# Minibinder mutants against a Hyphomicrobiales four helix bundle protein

The target is a four helix bundle protein from Hyphomicrobiales.

Target sequence: MDKKSEPIRDYRDLIVWQEAMDIAEDVYRLTKQLPRDELFGMASQLRRCAASIPANIAEGWGRGQRRPFIQFLRIAQGSLKELETHLALCVRVSLLESSEVSRVNERCSRLGKRLVQYVRSLDIGPEP

Starting binder sequence: SDDDDADDRAWFRRFFPDPADYREYFEPLSNEEVRRVYRYTLVAIAEVFATVYDEAEEEGDGDEDDEDAIFERAIAALRERVAAWIRARRQ

All structures and outcomes here are computed predictions, plausible but untested by measurement.

## 1. F49S

The starting design is the first reference. Its Phe49, in helix 3, rests against target Ser121. With F49S in place, binding is expected to decrease relative to the reference.

Ser49 makes no lasting contact with the target. The ring probably covers a patch of target helix that serine is too short to reach. Phe49 stays.

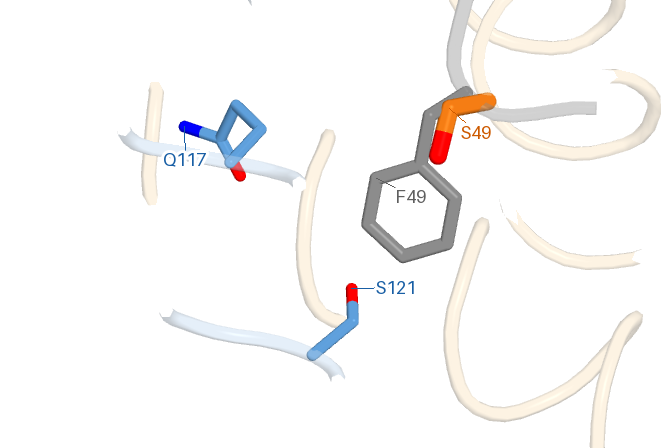
F49S beside target Gln117 and Ser121, with the old side chain in gray, the new one in orange and target residues in blue. The close-ups each come from a single predicted structure, whose polar contacts are dashed; the description keeps to bonds found in a majority of the models.

## 2. I45V

Binder Ile45, in helix 3, touches target Tyr118, Ser121 and Leu122. Flag on I45V: predicted affinity is about unchanged.

Val45, shorter by a carbon, keeps only Tyr118. This suggests that a branched hydrophobic group against the tyrosine is enough here. The mutation is not carried forward.

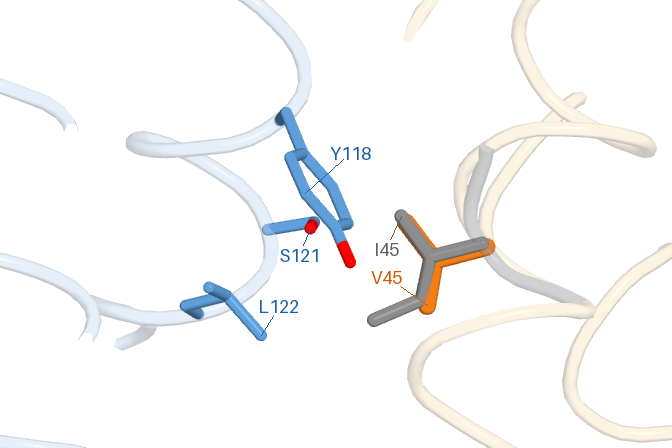
I45V with target Tyr118, Ser121 and Leu122.

## 3. E47W

Binder Glu47, in helix 3, forms a salt bridge with target Arg9. Engineered into the reference, E47W is predicted to preserve binding.

Trp47 hydrogen bonds to the backbone of target Asp13 and lies against target Ile15, while binder Val43 loses touch with target Arg9. The new contacts may offset the old ones, or neither set may matter much. The reference is unchanged.

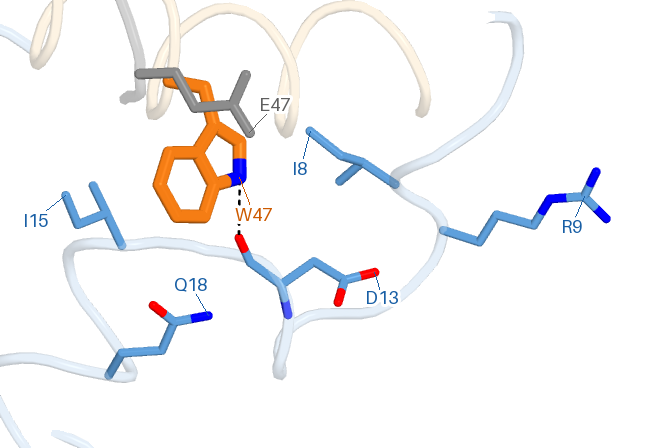
E47W among target Ile8, Arg9, Asp13, Ile15 and Gln18.

## 4. R89K

Binder Arg89, in helix 4, leans on target Glu6 and pairs with its charge. With R89K, binding is expected to stay level with the reference.

Lys89 keeps the positive charge but has no stable partner on the target. The bridge to Glu6 therefore seems to contribute little, as is common for charge pairs that compete with water. Arg89 stays.

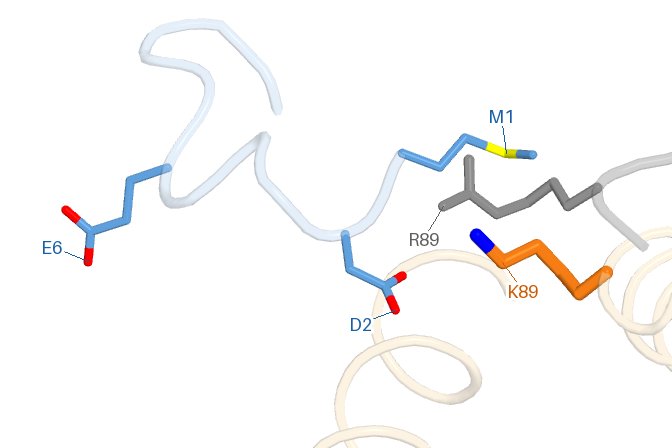
R89K near target Met1, Asp2 and Glu6.

## 5. D8M

Binder Asp8, in helix 1, has no persistent target contact. Flag on D8M: a predicted affinity gain.

Met8 only grazes Gly64 in a target loop. Binder Arg14 now lies against target Ile124, and target Arg9 loses both its bridge to binder Glu47 and its closeness to the like-charged binder Arg81. These side effects also occur in earlier mutants that bring no gain, so the contacts do not clearly explain the result. One possibility is that a flexible nonpolar side chain suits the loop better than a carboxylate, which is costly to strip of water. Methionine also favors a helix more than aspartate does, and may steady this very acidic stretch. The D8M mutant becomes the reference.

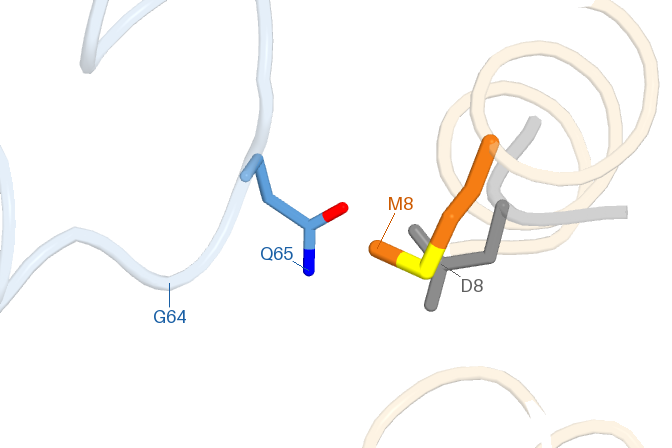
D8M next to target Gly64 and Gln65.

## 6. Y38F+I75L

Binder Tyr38, in helix 3, sits against target Arg66 and hydrogen bonds to its backbone. Binder Ile75, in helix 4, touches target Ile124. Built into the reference, Y38F+I75L is predicted to tighten binding.

Phe38 gives up the hydrogen bond, keeps Arg66 and adds target Leu122. Leu75 has no regular target contact, while binder Trp11 now reaches Ile124. Removing the hydroxyl may let the ring settle into a more hydrophobic cluster, but neither mutation is tested alone, so the credit cannot be divided. Both join D8M in the reference.

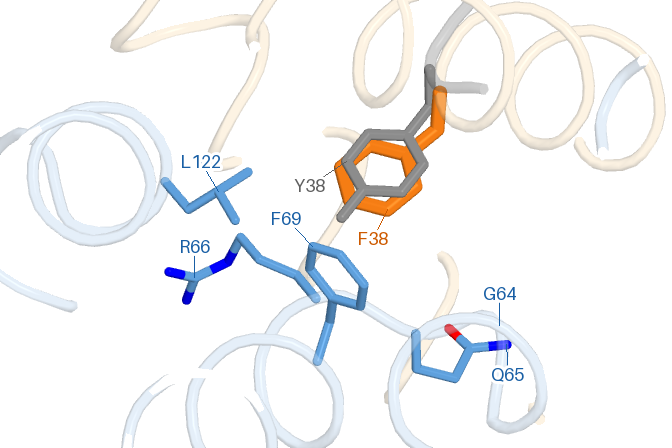
Y38F with target Gly64, Gln65, Arg66, Phe69 and Leu122.

## 7. M8S+F71Y

Binder Met8 brushes target Gly64, and binder Phe71, in helix 4, covers target Arg120, Ser121 and Ile124. For the M8S+F71Y mutant, binding is expected to fall below that of the reference.

Ser8 lightly touches target Gln65. Tyr71 keeps Arg120 and Ser121 and hydrogen bonds to the Arg120 backbone, but loses Ile124. Binder Arg14 also loses its hydrogen bond to the Ile124 backbone. A poorer hold on Ile124, the removal of methionine, or both could be responsible. Neither mutation is kept.

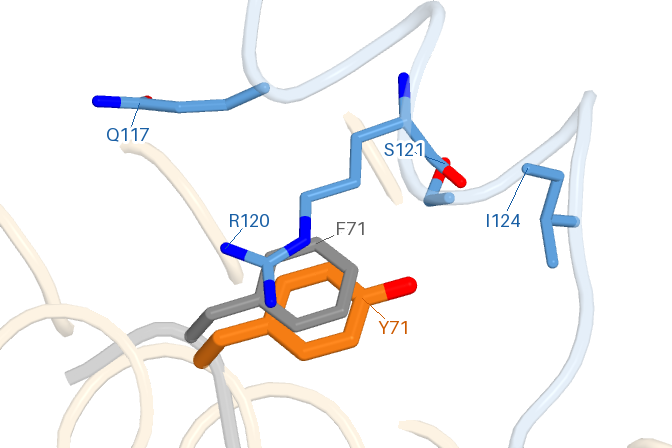
F71Y facing target Gln117, Arg120, Ser121 and Ile124.

## 8. W11F+R39F

Binder Trp11, in helix 1, contacts target Arg66, Leu122 and Ile124 and hydrogen bonds to the target backbone at Ser121 and Leu122. Binder Arg39, in helix 3, lies against target Trp61. Flag on W11F+R39F: a large predicted affinity loss.

The mutant cannot be placed reliably on the target, so its contacts are unknown. Phenylalanine is smaller than tryptophan and lacks the indole NH, which makes position 11 a plausible cause, though replacing the flexible arginine with a rigid ring may also contribute. The reference stands.

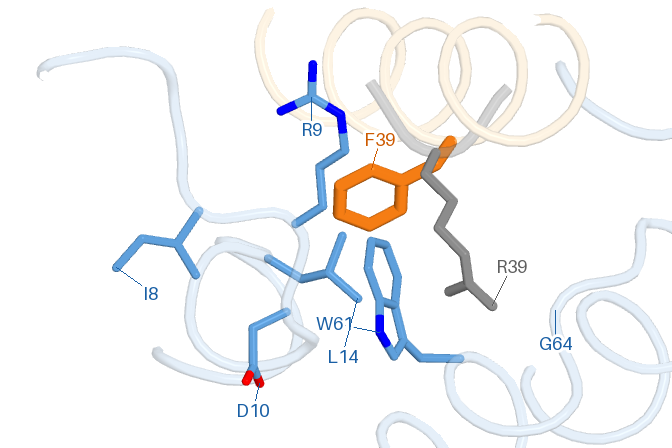
R39F, with the mutant laid onto the earlier design's pose, near target Ile8, Arg9, Asp10, Leu14, Trp61 and Gly64.

## 9. S1D

Binder Ser1 sits in the N-terminal loop and makes no sustained target contact. Introduced into the reference, S1D leaves modelled binding about the same.

Asp1 finds no partner either, and its charge is probably too far from the target to matter. Ser1 stays.

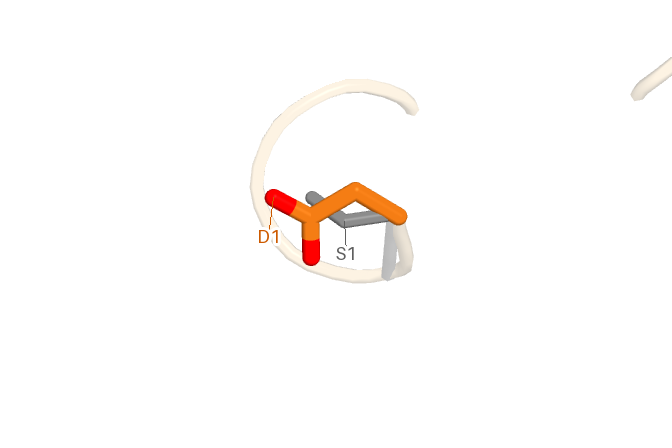
S1D, with no target residue close enough to draw.

## 10. W11I+V43A

Binder Trp11 spans target Arg66, Leu122 and Ile124 and hydrogen bonds to the nearby target backbone. Binder Val43, in helix 3, meets target Asp13 and Trp61. With W11I+V43A, binding is expected to decrease relative to the reference.

Ile11 retains Arg66 and Ile124 but loses Leu122 and the hydrogen bonding, and binder Phe38 also parts from Leu122. Ala43 only skims target Leu14, Trp61 and Tyr118. Both side chains shrink, so thinner packing is a likely cause, though their shares are unknown. A new salt bridge from binder Glu67 to target Arg120 does not make up the difference. Both mutations are dropped.

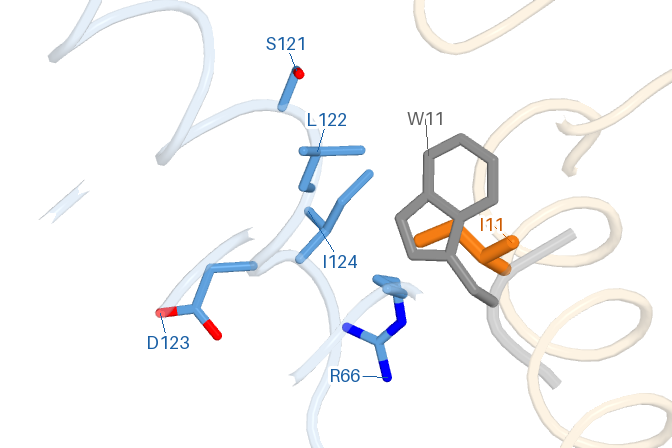
W11I among target Arg66, Ser121, Leu122, Asp123 and Ile124.

## 11. F38D

Binder Phe38 rests on target Arg66 and Leu122. Engineered into the reference, F38D is predicted to loosen binding.

Asp38 forms a salt bridge with Arg66 but leaves Leu122. Meanwhile binder Asp7 loses its bridges to target Arg66 and Arg67, and binder Trp11 loses its hydrogen bond to the backbone of target Ser121. The new charge pair appears to displace existing ones while sacrificing the broad surface that either tyrosine or phenylalanine provides. A nearby arginine does not necessarily call for an acid. Phe38 stays.

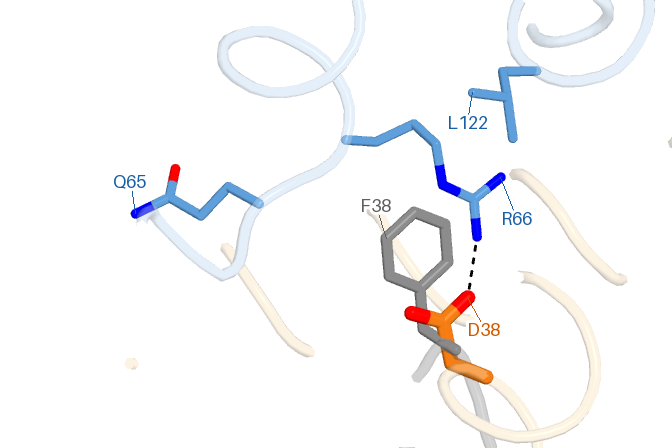
F38D beside target Gln65, Arg66 and Leu122.

## 12. D4S

Binder Asp4, in helix 1, touches target Gln65. Flag on D4S: little or no change in computed affinity.

Ser4 touches the same glutamine. A small polar side chain seems sufficient for this neutral partner, with or without a charge. The reference keeps Asp4.

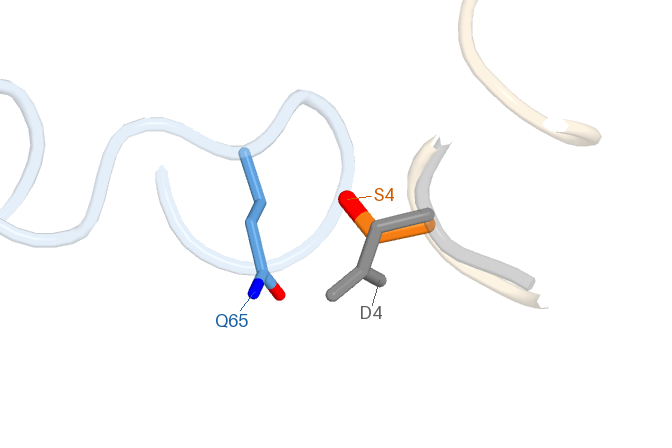
D4S next to target Gln65.

## 13. R89E

In the current reference, binder Arg89 makes only glancing contact with target Glu6. Placed in the reference, R89E is expected to preserve binding.

Glu89 is just as loosely associated with Glu6. Tolerance of a charge reversal, together with the R89K result, suggests that this position hardly participates in the interface. The mutation is not retained.

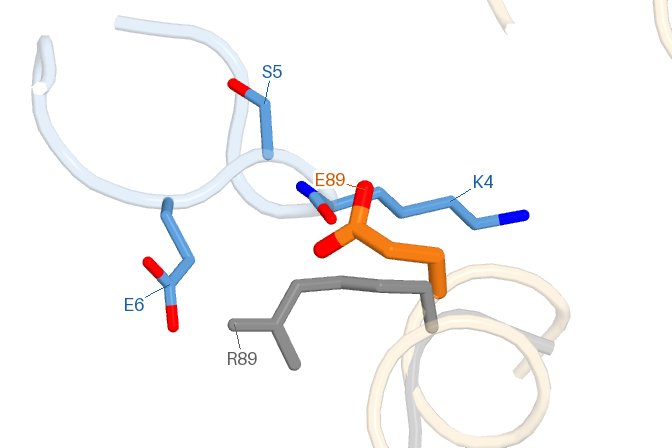
R89E near target Lys4, Ser5 and Glu6.

## 14. D68S

Binder Asp68, in helix 4, forms a salt bridge with target Arg120. Once D68S is made, binding is expected to stay level with the reference.

Ser68 only brushes Arg120, and elsewhere binder Tyr40 comes against target Arg9. The bridge is probably worth little, although the added contact could mask a small cost. Asp68 stays.

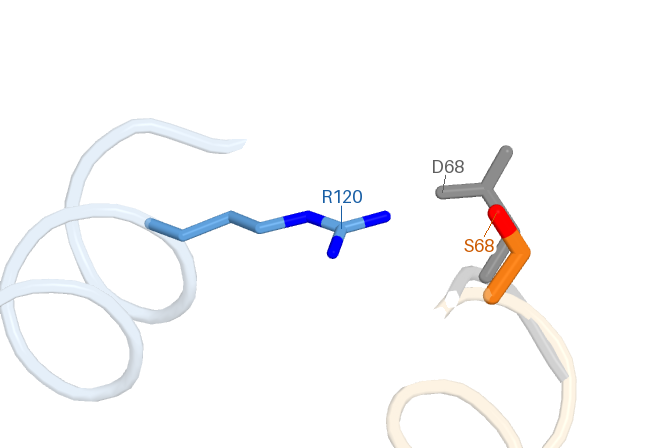
D68S beside target Arg120.

## 15. F71N

Binder Phe71 lies across target Arg120, Ser121 and Ile124. Flag on F71N: a large drop in predicted affinity.

Asn71 holds only Arg120, and no other contacts change. The likely reason is that a small polar amide cannot cover the end of the target helix and the nonpolar Ile124 beyond it. Tyr71 also loses Ile124 in mutant 7, which fits this reading, although that mutant carries a second mutation. Phe71 stays.

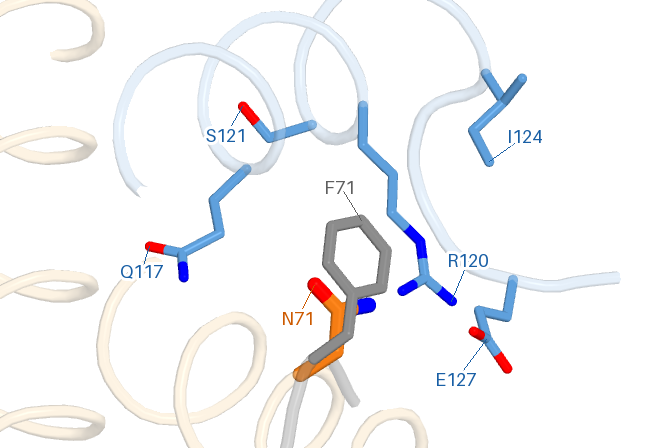
F71N with target Gln117, Arg120, Ser121, Ile124 and Glu127.

## 16. A50H+D68W

Binder Ala50, in helix 3, is just within reach of target Ile15 and Arg114, while binder Asp68 pairs with target Arg120. Built into the reference, A50H+D68W is predicted to weaken binding.

His50 presses against Ile15 and Arg114 and hydrogen bonds to the latter. Trp68 lies along Arg120, which now pairs with binder Glu67, and binder Met8 reaches target Gln65. These added contacts do not explain the loss. Crowding at position 50 or a poorly buried tryptophan at 68 is possible, but neither is isolated. Neither mutation is carried forward.

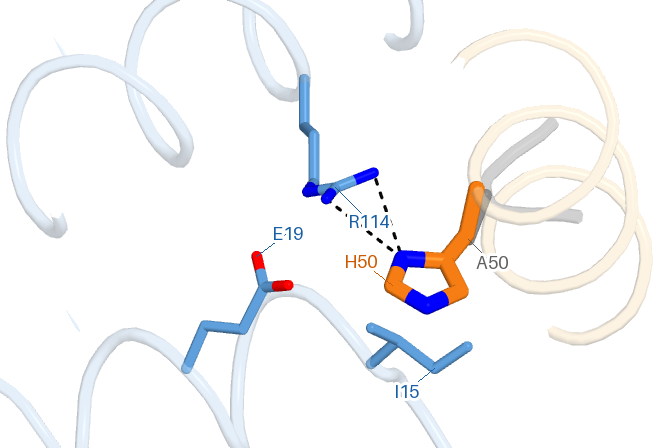
A50H facing target Ile15, Glu19 and Arg114.

## The final design and what the target wants

The best design is mutant 6, which carries D8M+Y38F+I75L and is predicted to bind far better than the start, with a confidently modelled interface.

Final binder sequence: SDDDDADMRAWFRRFFPDPADYREYFEPLSNEEVRRVFRYTLVAIAEVFATVYDEAEEEGDGDEDDEDAIFERALAALRERVAAWIRARRQ

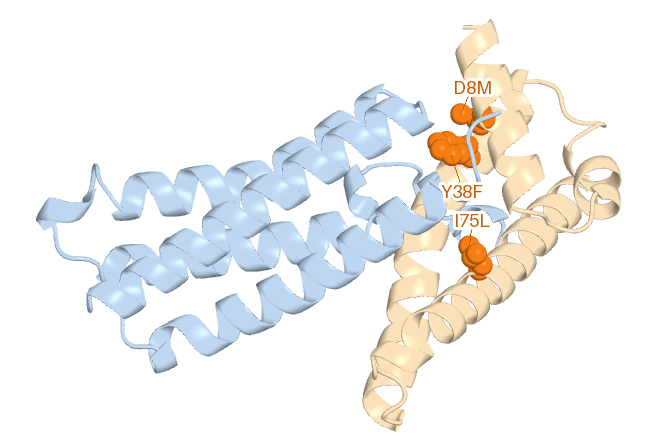
The whole final complex, with the target in pale blue, the binder in pale orange and side chains that differ from the start as orange spheres.

The predictions favor aromatic and hydrophobic cover over target Arg120 to Ile124 and the neighboring Arg66. Single mutations support phenylalanine at binder positions 38, 49 and especially 71. Paired mutations suggest, less firmly, keeping Trp11 for its size and hydrogen bonding, and Arg39 and Val43 against target Trp61. Binder position 45 accepts isoleucine or valine, and position 8 prefers methionine to aspartate.

Binder Leu42 sits against target Trp61, Phe69 and Leu122, and binder Asp7 and Asp54 pair with target arginines, but none is mutated, so their importance is untested. Binder positions 1, 4, 47, 68 and 89 tolerate the single changes tried, even where a salt bridge disappears.

The predictions argue against replacing the central rings with small polar residues, trading packing for a salt bridge at position 38, or enlarging positions 50 and 68 together.